# Methionine aminopeptidase: a minibinder, variant by variant

The target is a bacterial methionine aminopeptidase.

Target sequence: MTDEAEVQQIAQQAMELTRASLRPGQTLADVRASCEARLLDLGADAFWYWGIGAFVFAGTGTIASVSGRDYRTPDHVLREDELVTLDLSPQRGDVWGDFARTLVIEGGVPLEDPAATSNEEWRSGILAERQLHAELREVAVPDMTFEELARRMNERVVALDYENLDFLGNLGHSIAWASGDRVYIEPGNRARLDSVGSFTFEPHIRRPGGSYGYKHEDIYRFVDGRLSPL

Starting binder sequence: MKELTAEERIELQEVFREQYPAYRESGDREGLIKILQKFFRLEYGYDDDDDDEDFDFDKSDMSSEEILEEIKEFYREYFHR

Structure prediction before any mutation:
Amino acid sequence: MTDEAEVQQIAQQAMELTRASLRPGQTLADVRASCEARLLDLGADAFWYWGIGAFVFAGTGTIASVSGRDYRTPDHVLREDELVTLDLSPQRGDVWGDFARTLVIEGGVPLEDPAATSNEEWRSGILAERQLHAELREVAVPDMTFEELARRMNERVVALDYENLDFLGNLGHSIAWASGDRVYIEPGNRARLDSVGSFTFEPHIRRPGGSYGYKHEDIYRFVDGRLSPL
Amino acid sequence: MKELTAEERIELQEVFREQYPAYRESGDREGLIKILQKFFRLEYGYDDDDDDEDFDFDKSDMSSEEILEEIKEFYREYFHR
Repeated sequence: MTDEAEVQQIAQQAMELTRASLRPGQTLADVRASCEARLLDLGADAFWYWGIGAFVFAGTGTIASVSGRDYRTPDHVLREDELVTLDLSPQRGDVWGDFARTLVIEGGVPLEDPAATSNEEWRSGILAERQLHAELREVAVPDMTFEELARRMNERVVALDYENLDFLGNLGHSIAWASGDRVYIEPGNRARLDSVGSFTFEPHIRRPGGSYGYKHEDIYRFVDGRLSPL
Repeated sequence: MKELTAEERIELQEVFREQYPAYRESGDREGLIKILQKFFRLEYGYDDDDDDEDFDFDKSDMSSEEILEEIKEFYREYFHR
């Protein structure tokens, strides 16, 4: 197991513990604080993205994009029926994790599988994210460029009747030693996918004109020519 | 400097999402300049400053490529997770 896989497992475990603990009446600040504490307890020693370990959004706030420079935990109290996005940035030593999921509270209970929600709108968005990740794994080859990947996957977002909430068309970035050294899955980036050791795929999507955003992020790398999540 | 509320941030993102792809695809320099001017307002917070030279990109010699790169830099600073 690589050091990258270990840090990503920290994020994955913190995500599951946080999902299972979600309850109506918590503030997003409560959720963030407990999730960041879990990241540290599980082995992270820092948070690489502006010192933030967990971005937390809920309800209609899930469509917002904000950099770590300006992020302030939204003033929101979790409801009995709630959509939550969590985006985690743990670090251990020089190694980054980067992991995001869309979660659901339904009838006061955090769903083990958010796609089991009875809310058709939320279910559709969560499943669209999963479909995008499945299609990514089918189309990506090592010598493809980041711009071609961006083009193909943005076309899939539209074909599923969603829109990318990133107005530049960004769908992810390389894992790097400093945040300024990242290269992006975006138009104009002619670098090959295999020019980096690993990269994220993290669509942030909504229904056109919709009030709810969905995010699902994994780190990927090629293993024997096949793109594989960490 | 002016900080955006969550609602103002979402509203600005809606404007950019609607406008940017068309301006980029058509190469509409004046449209791209309008987007860049909105980012400069965020950076400098100029509600009461009508003669600020930051608003006069019409006299700029920036190419469309340079304008696009500035927009990307501002986007990453303000909106990109």

Both the structures and the binding changes described here are computed by a model; none has been measured.

## F79H

This variant makes one replacement in the starting design, F79H, near the end of the binder's third helix. It scores far below the start, which remains the current lead. In the lead, F79 shares a backbone-to-backbone hydrogen bond with the target's V66. With H79, the model no longer places this residue with confidence. Histidine has the same backbone, so the loss probably comes from swapping a greasy ring for a more polar one.

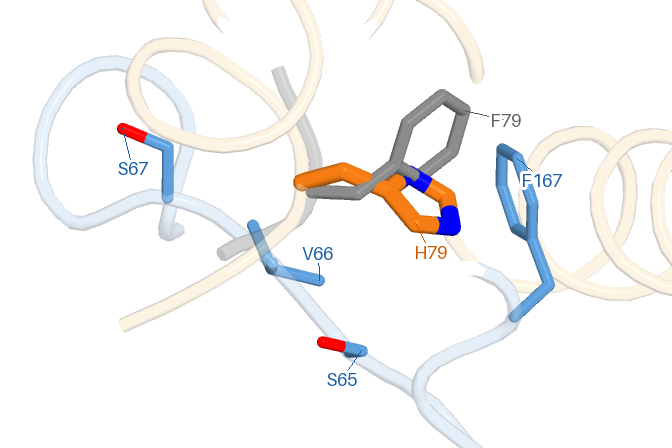
Close-up of F79H, with the old side chain in gray, the new one in orange and target residues S65, V66, S67 and F167 in blue. Each close-up shows one of several predicted models, with close polar atoms joined by dashes; some don't hold up in repeat predictions, and the text doesn't count them.

## Q13L + Y20L + F39M

Here the binder changes at Q13 and Y20 on helix 1 and at F39 on helix 2. The combination is predicted to be very harmful, and the lead stays as it was. Before the change, Q13 hydrogen-bonds to the target's S65, including its backbone, while Y20 and F39 lie against the target's F167, with Y20 also reaching L168. Afterward, none of the three new residues has a reliable position. Leucine cannot replace glutamine's hydrogen bonds, which may be part of the problem, but the variant cannot say which replacement matters most.

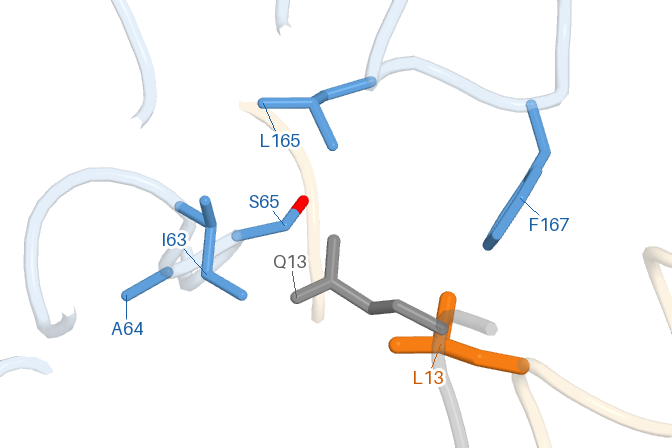
Close-up of Q13L, with target residues I63, A64, S65, L165 and F167.

## F79L

Position 79 now receives leucine, which is greasy like phenylalanine but has no ring. The modelled interaction gets weaker, though not as drastically as with histidine, and the lead is unchanged. The backbone hydrogen bond between F79 and the target's V66 is again lost from view, because L79 has no dependable placement. Since leucine is also hydrophobic, the result suggests that greasiness alone is not enough here and that the aromatic ring matters.

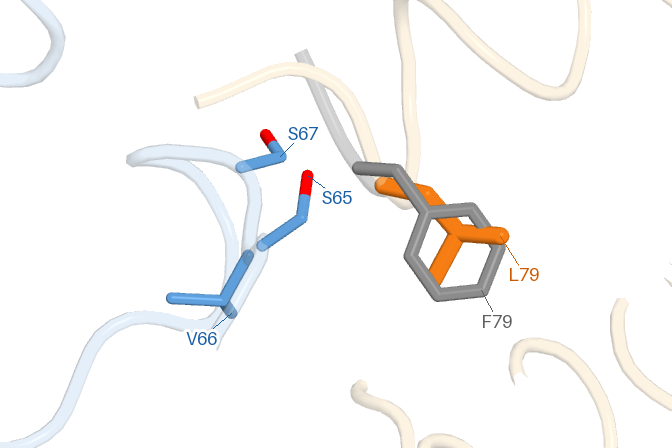
Close-up of F79L, with target residues S65, V66 and S67.

## A6L

A6 sits on helix 1, and this variant gives it a larger hydrophobic side chain. The replacement is predicted to improve binding, so A6L is carried forward. The original alanine has no lasting contact with the target, whereas L6 rests against the target's A64 and P74. The added greasy surface is a likely reason for the gain. Nearby, the binder's Q13 picks up a hydrogen bond to the backbone of the target's I63, and R17 forms a salt bridge with E163 and meets F167.

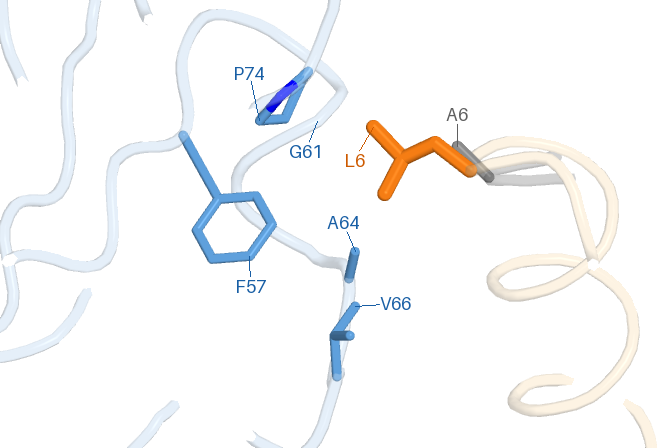
Close-up of A6L, with target residues F57, G61, A64, V66 and P74.

## L6M + K72N + H80S

Three binder positions change together: L6 on helix 1, K72 on helix 3 and H80 in the final loop. The variant scores about level with the current lead, which is kept. M6 holds L6's contacts with the target's A64 and P74 and adds F57. N72 still touches L168 but gives up lysine's salt bridge with E186. S80 keeps the backbone hydrogen bond to Y49 while losing contact with N170 and Y184. Gains and losses may cancel, though the combination cannot show this.

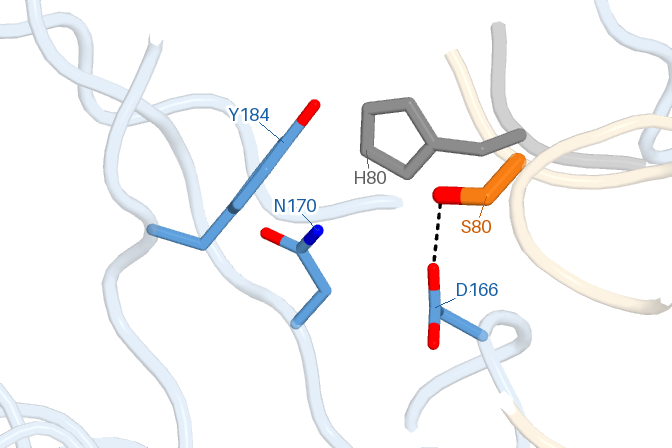
Close-up of H80S, with target residues D166, N170 and Y184.

## K2I + R9F + K72R

This variant changes K2 in the binder's opening loop, R9 on helix 1 and K72 on helix 3. It scores above the lead and becomes the new one. I2, like K2, has no steady contact. R9 gives up its salt bridge with the target's D70, yet F9 lies against both V66 and D70. R72 keeps K72's contact with L168 but not its salt bridge with E186. Elsewhere, M1 reaches R69 and L6 reaches F57, while Q13 loses a hydrogen bond to S65. More hydrophobic contact may outweigh the lost charge pairs, but the credit cannot be divided among the three.

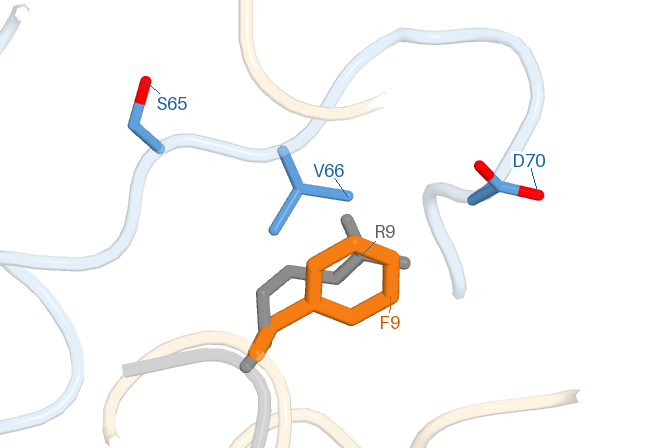
Close-up of R9F, with target residues S65, V66 and D70.

## Y75K

Y75, on helix 3 of the binder, is replaced by lysine. The change is predicted to be helpful, and Y75K joins the current lead. Tyrosine hydrogen-bonds to the target's D166 and lies against F167 and L168. Lysine keeps the contact with F167 and L168, and pairs its positive charge with D166 in a salt bridge. That matching of opposite charges plausibly accounts for the gain. The binder's F39 and F79 also settle against F167, although Q13 loses some of its contact with the S65 region.

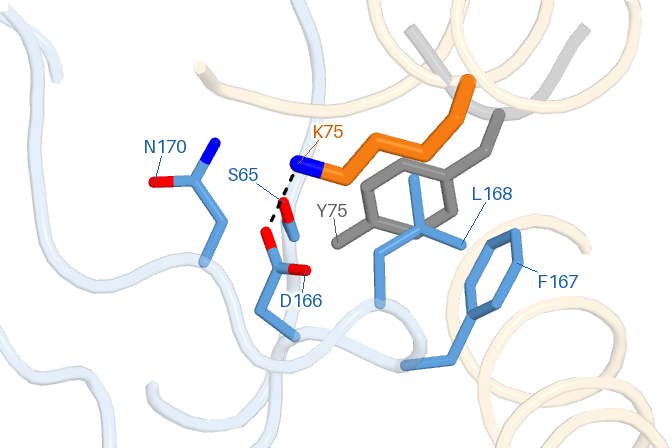
Close-up of Y75K, with target residues S65, D166, F167, L168 and N170.

## H80G + R81N

The last two residues of the binder, both in a loop, are replaced together. This variant is predicted to improve binding and becomes the current lead. On paper, it gives up a great deal: H80 has hydrogen bonds to the target's S65, V66, D87 and K215, and R81 has a salt bridge with E202. G80 and N81 make only glancing contact. The contacts therefore do not explain the gain. One possible factor is that R81 also sits near K215, a residue of the same charge, and asparagine removes that repulsion.

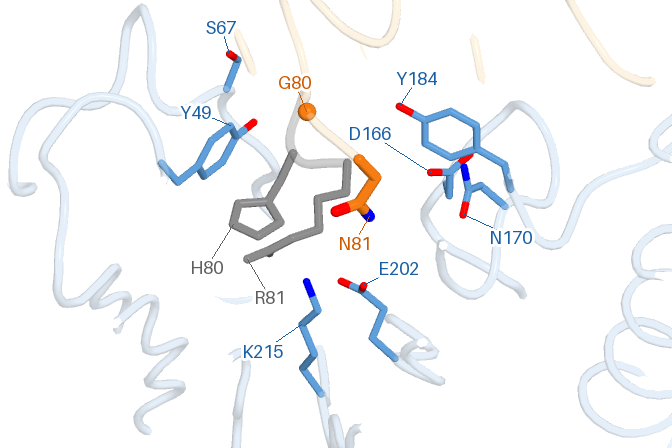
Close-up of H80G and R81N, with target residues Y49, S67, D166, N170, Y184, E202 and K215.

## I10L + Y78F

I10 on helix 1 and Y78 on helix 3 each give way to a close relative. The modelled interaction gets weaker, so neither replacement is kept. Yet the listed contacts survive: L10 still lies against the target's I63 and A64, and F78 still shares a backbone-to-backbone hydrogen bond with S67. The contacts give no explanation, and the pair leaves open whether leucine's different shape, the missing tyrosine hydroxyl or both are to blame.

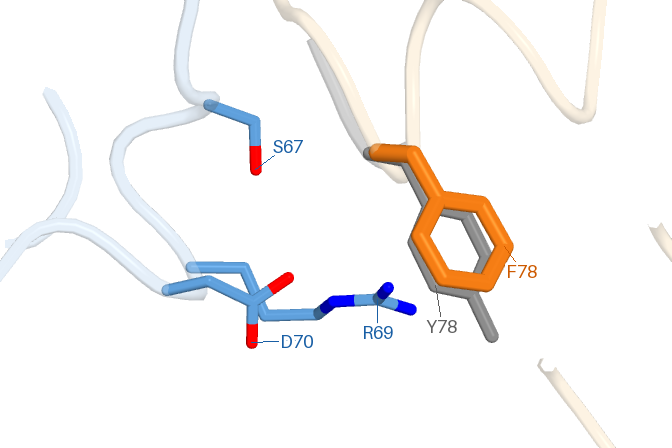
Close-up of Y78F, with target residues S67, R69 and D70.

## F16A + F79L

Two binder phenylalanines are replaced, F16 on helix 1 and F79 on helix 3. The variant is predicted to impair binding severely, and the lead stands. A16 still touches the target's F167, as F16 does, but with a much smaller side chain. L79 keeps F79's backbone hydrogen bond to S65 and its contact with F167, but no longer packs against S65. New contacts from Q13 to I63 and A64 do not make up for this. Lost hydrophobic bulk is a reasonable suspect, with the two contributions still tangled.

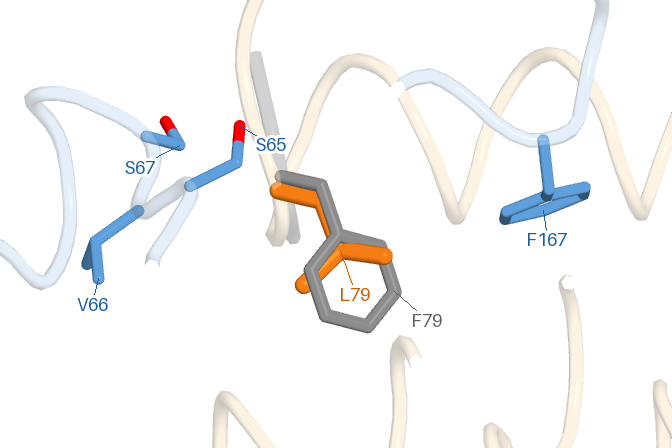
Close-up of F79L, with target residues S65, V66, S67 and F167.

## F16A

Now F16A is tested by itself in the current lead. It scores far below, so F16 stays. The alanine still meets the target's F167, and the binder's E77 and Y78 even gain contact with R69. Because this is the only replacement, the large predicted loss belongs to it. The likeliest reason is that alanine offers F167 far less hydrophobic surface than a phenylalanine ring.

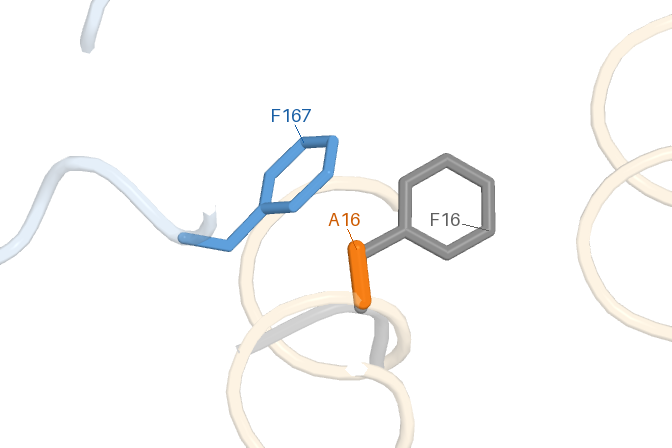
Close-up of F16A, with target residue F167.

## E18A + E30K

E18 on helix 1 loses its charge, and E30 on helix 2 has its charge reversed. Together they are predicted to be harmless, leaving the score about the same, and the lead is retained. Neither original residue has a steady contact with the target, and neither new one gains any. That fits the flat result: side chains away from the interface have little direct say in binding.

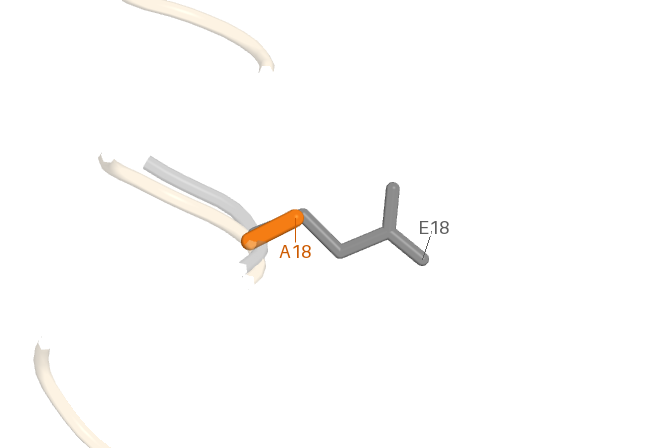
Close-up of E18A, with no target residue close enough to be drawn.

## F16A + Q37L + L42V

F16A returns, joined by Q37L and L42V on helix 2. The variant scores below the current lead, which is not replaced. A16 again touches the target's F167 with less bulk than F16. Positions 37 and 42 have no steady target contact before or after. R17 and F79 gain hydrogen bonds to the backbones of I63 and V66, but the score still falls. The smaller side chain at 16 is again the probable cause.

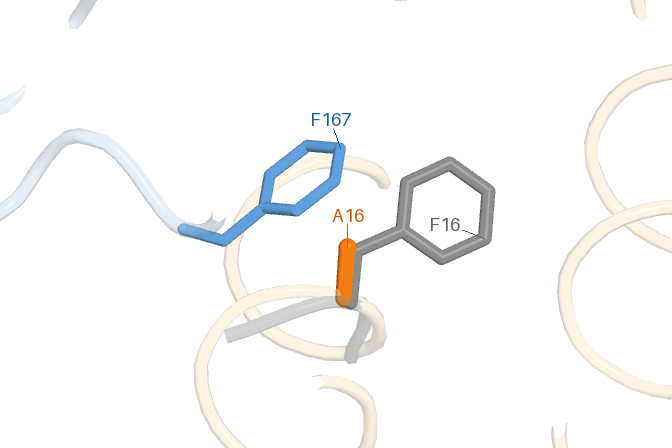
Close-up of F16A, with target residue F167.

## F9M + R17E + F79W

Three contact positions on the binder change at once: F9 and R17 on helix 1, and F79 on helix 3. The combination is predicted to be very harmful, and none of it is kept. In the lead, F9 lies against the target's V66 and D70, R17 hydrogen-bonds to the backbone of L165, and F79 meets S65 and F167. The model cannot place any of the three new residues with confidence. R17E reverses a charge, which may contribute, but the blame cannot be assigned.

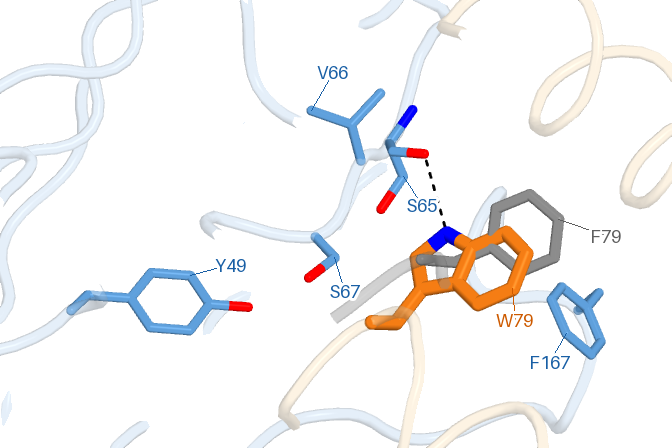
Close-up of F79W, with target residues Y49, S65, V66, S67 and F167.

## R17F

This variant changes R17 alone, from a charged side chain to an aromatic one. It scores far below the lead, which keeps its arginine. F17 actually touches more of the target, lying against E163, L165, F167 and R206, while the binder's Y20 loses its contact with F167. What phenylalanine cannot supply is arginine's side-chain hydrogen bond to the backbone of L165. That loss probably outweighs the extra contact, and even the relief of moving a positive charge away from R206.

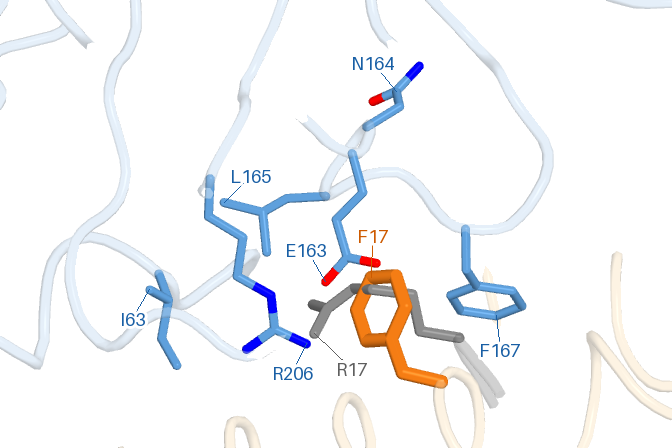
Close-up of R17F, with target residues I63, E163, N164, L165, F167 and R206.

## The best design

The best design overall is the H80G + R81N variant, which also carries A6L, K2I, R9F, K72R and Y75K. It is predicted to bind far better than the start.

Final binder sequence: MIELTLEEFIELQEVFREQYPAYRESGDREGLIKILQKFFRLEYGYDDDDDDEDFDFDKSDMSSEEILEEIREFKREYFGN

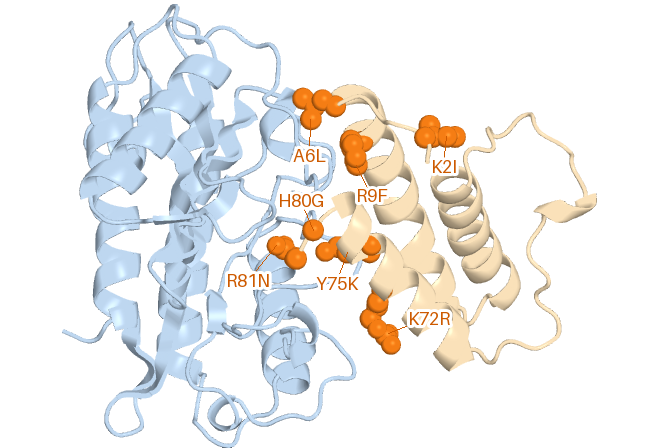
The whole final complex, with the target in pale blue, the binder in pale orange and the side chains that differ from the start as orange spheres.

## What this target wants from a binder

The predictions favor a hydrophobic core around the target's F167. Binder residues F16, Y20, F39 and F79 all meet it. F16 should stay large, since alanine hurts in every variant that contains it. F79 should stay phenylalanine: histidine and leucine each hurt alone, while tryptophan was tried only in company. Close by, leucine at position 6 suits the greasy patch near F57 and P74. Phenylalanine at 9 appears in a winning combination, so its own share is uncertain.

Polar groups matter where they have a partner. Lysine at 75 suits D166, and R17 is best kept for its hydrogen bond to the backbone of L165. Q13, beside S65, looks worth keeping, though it was replaced only along with others. The final model also pairs E14 with R206, R76 with E186 and E77 with R69, but no variant tests these.

The predictions advise against trimming F16, replacing R17 with a greasy ring or a negative charge (the latter seen only in combination), and judging a change by contact alone. The small residues at 80 and 81 score better despite touching less, and I10L + Y78F scores worse with its contacts intact.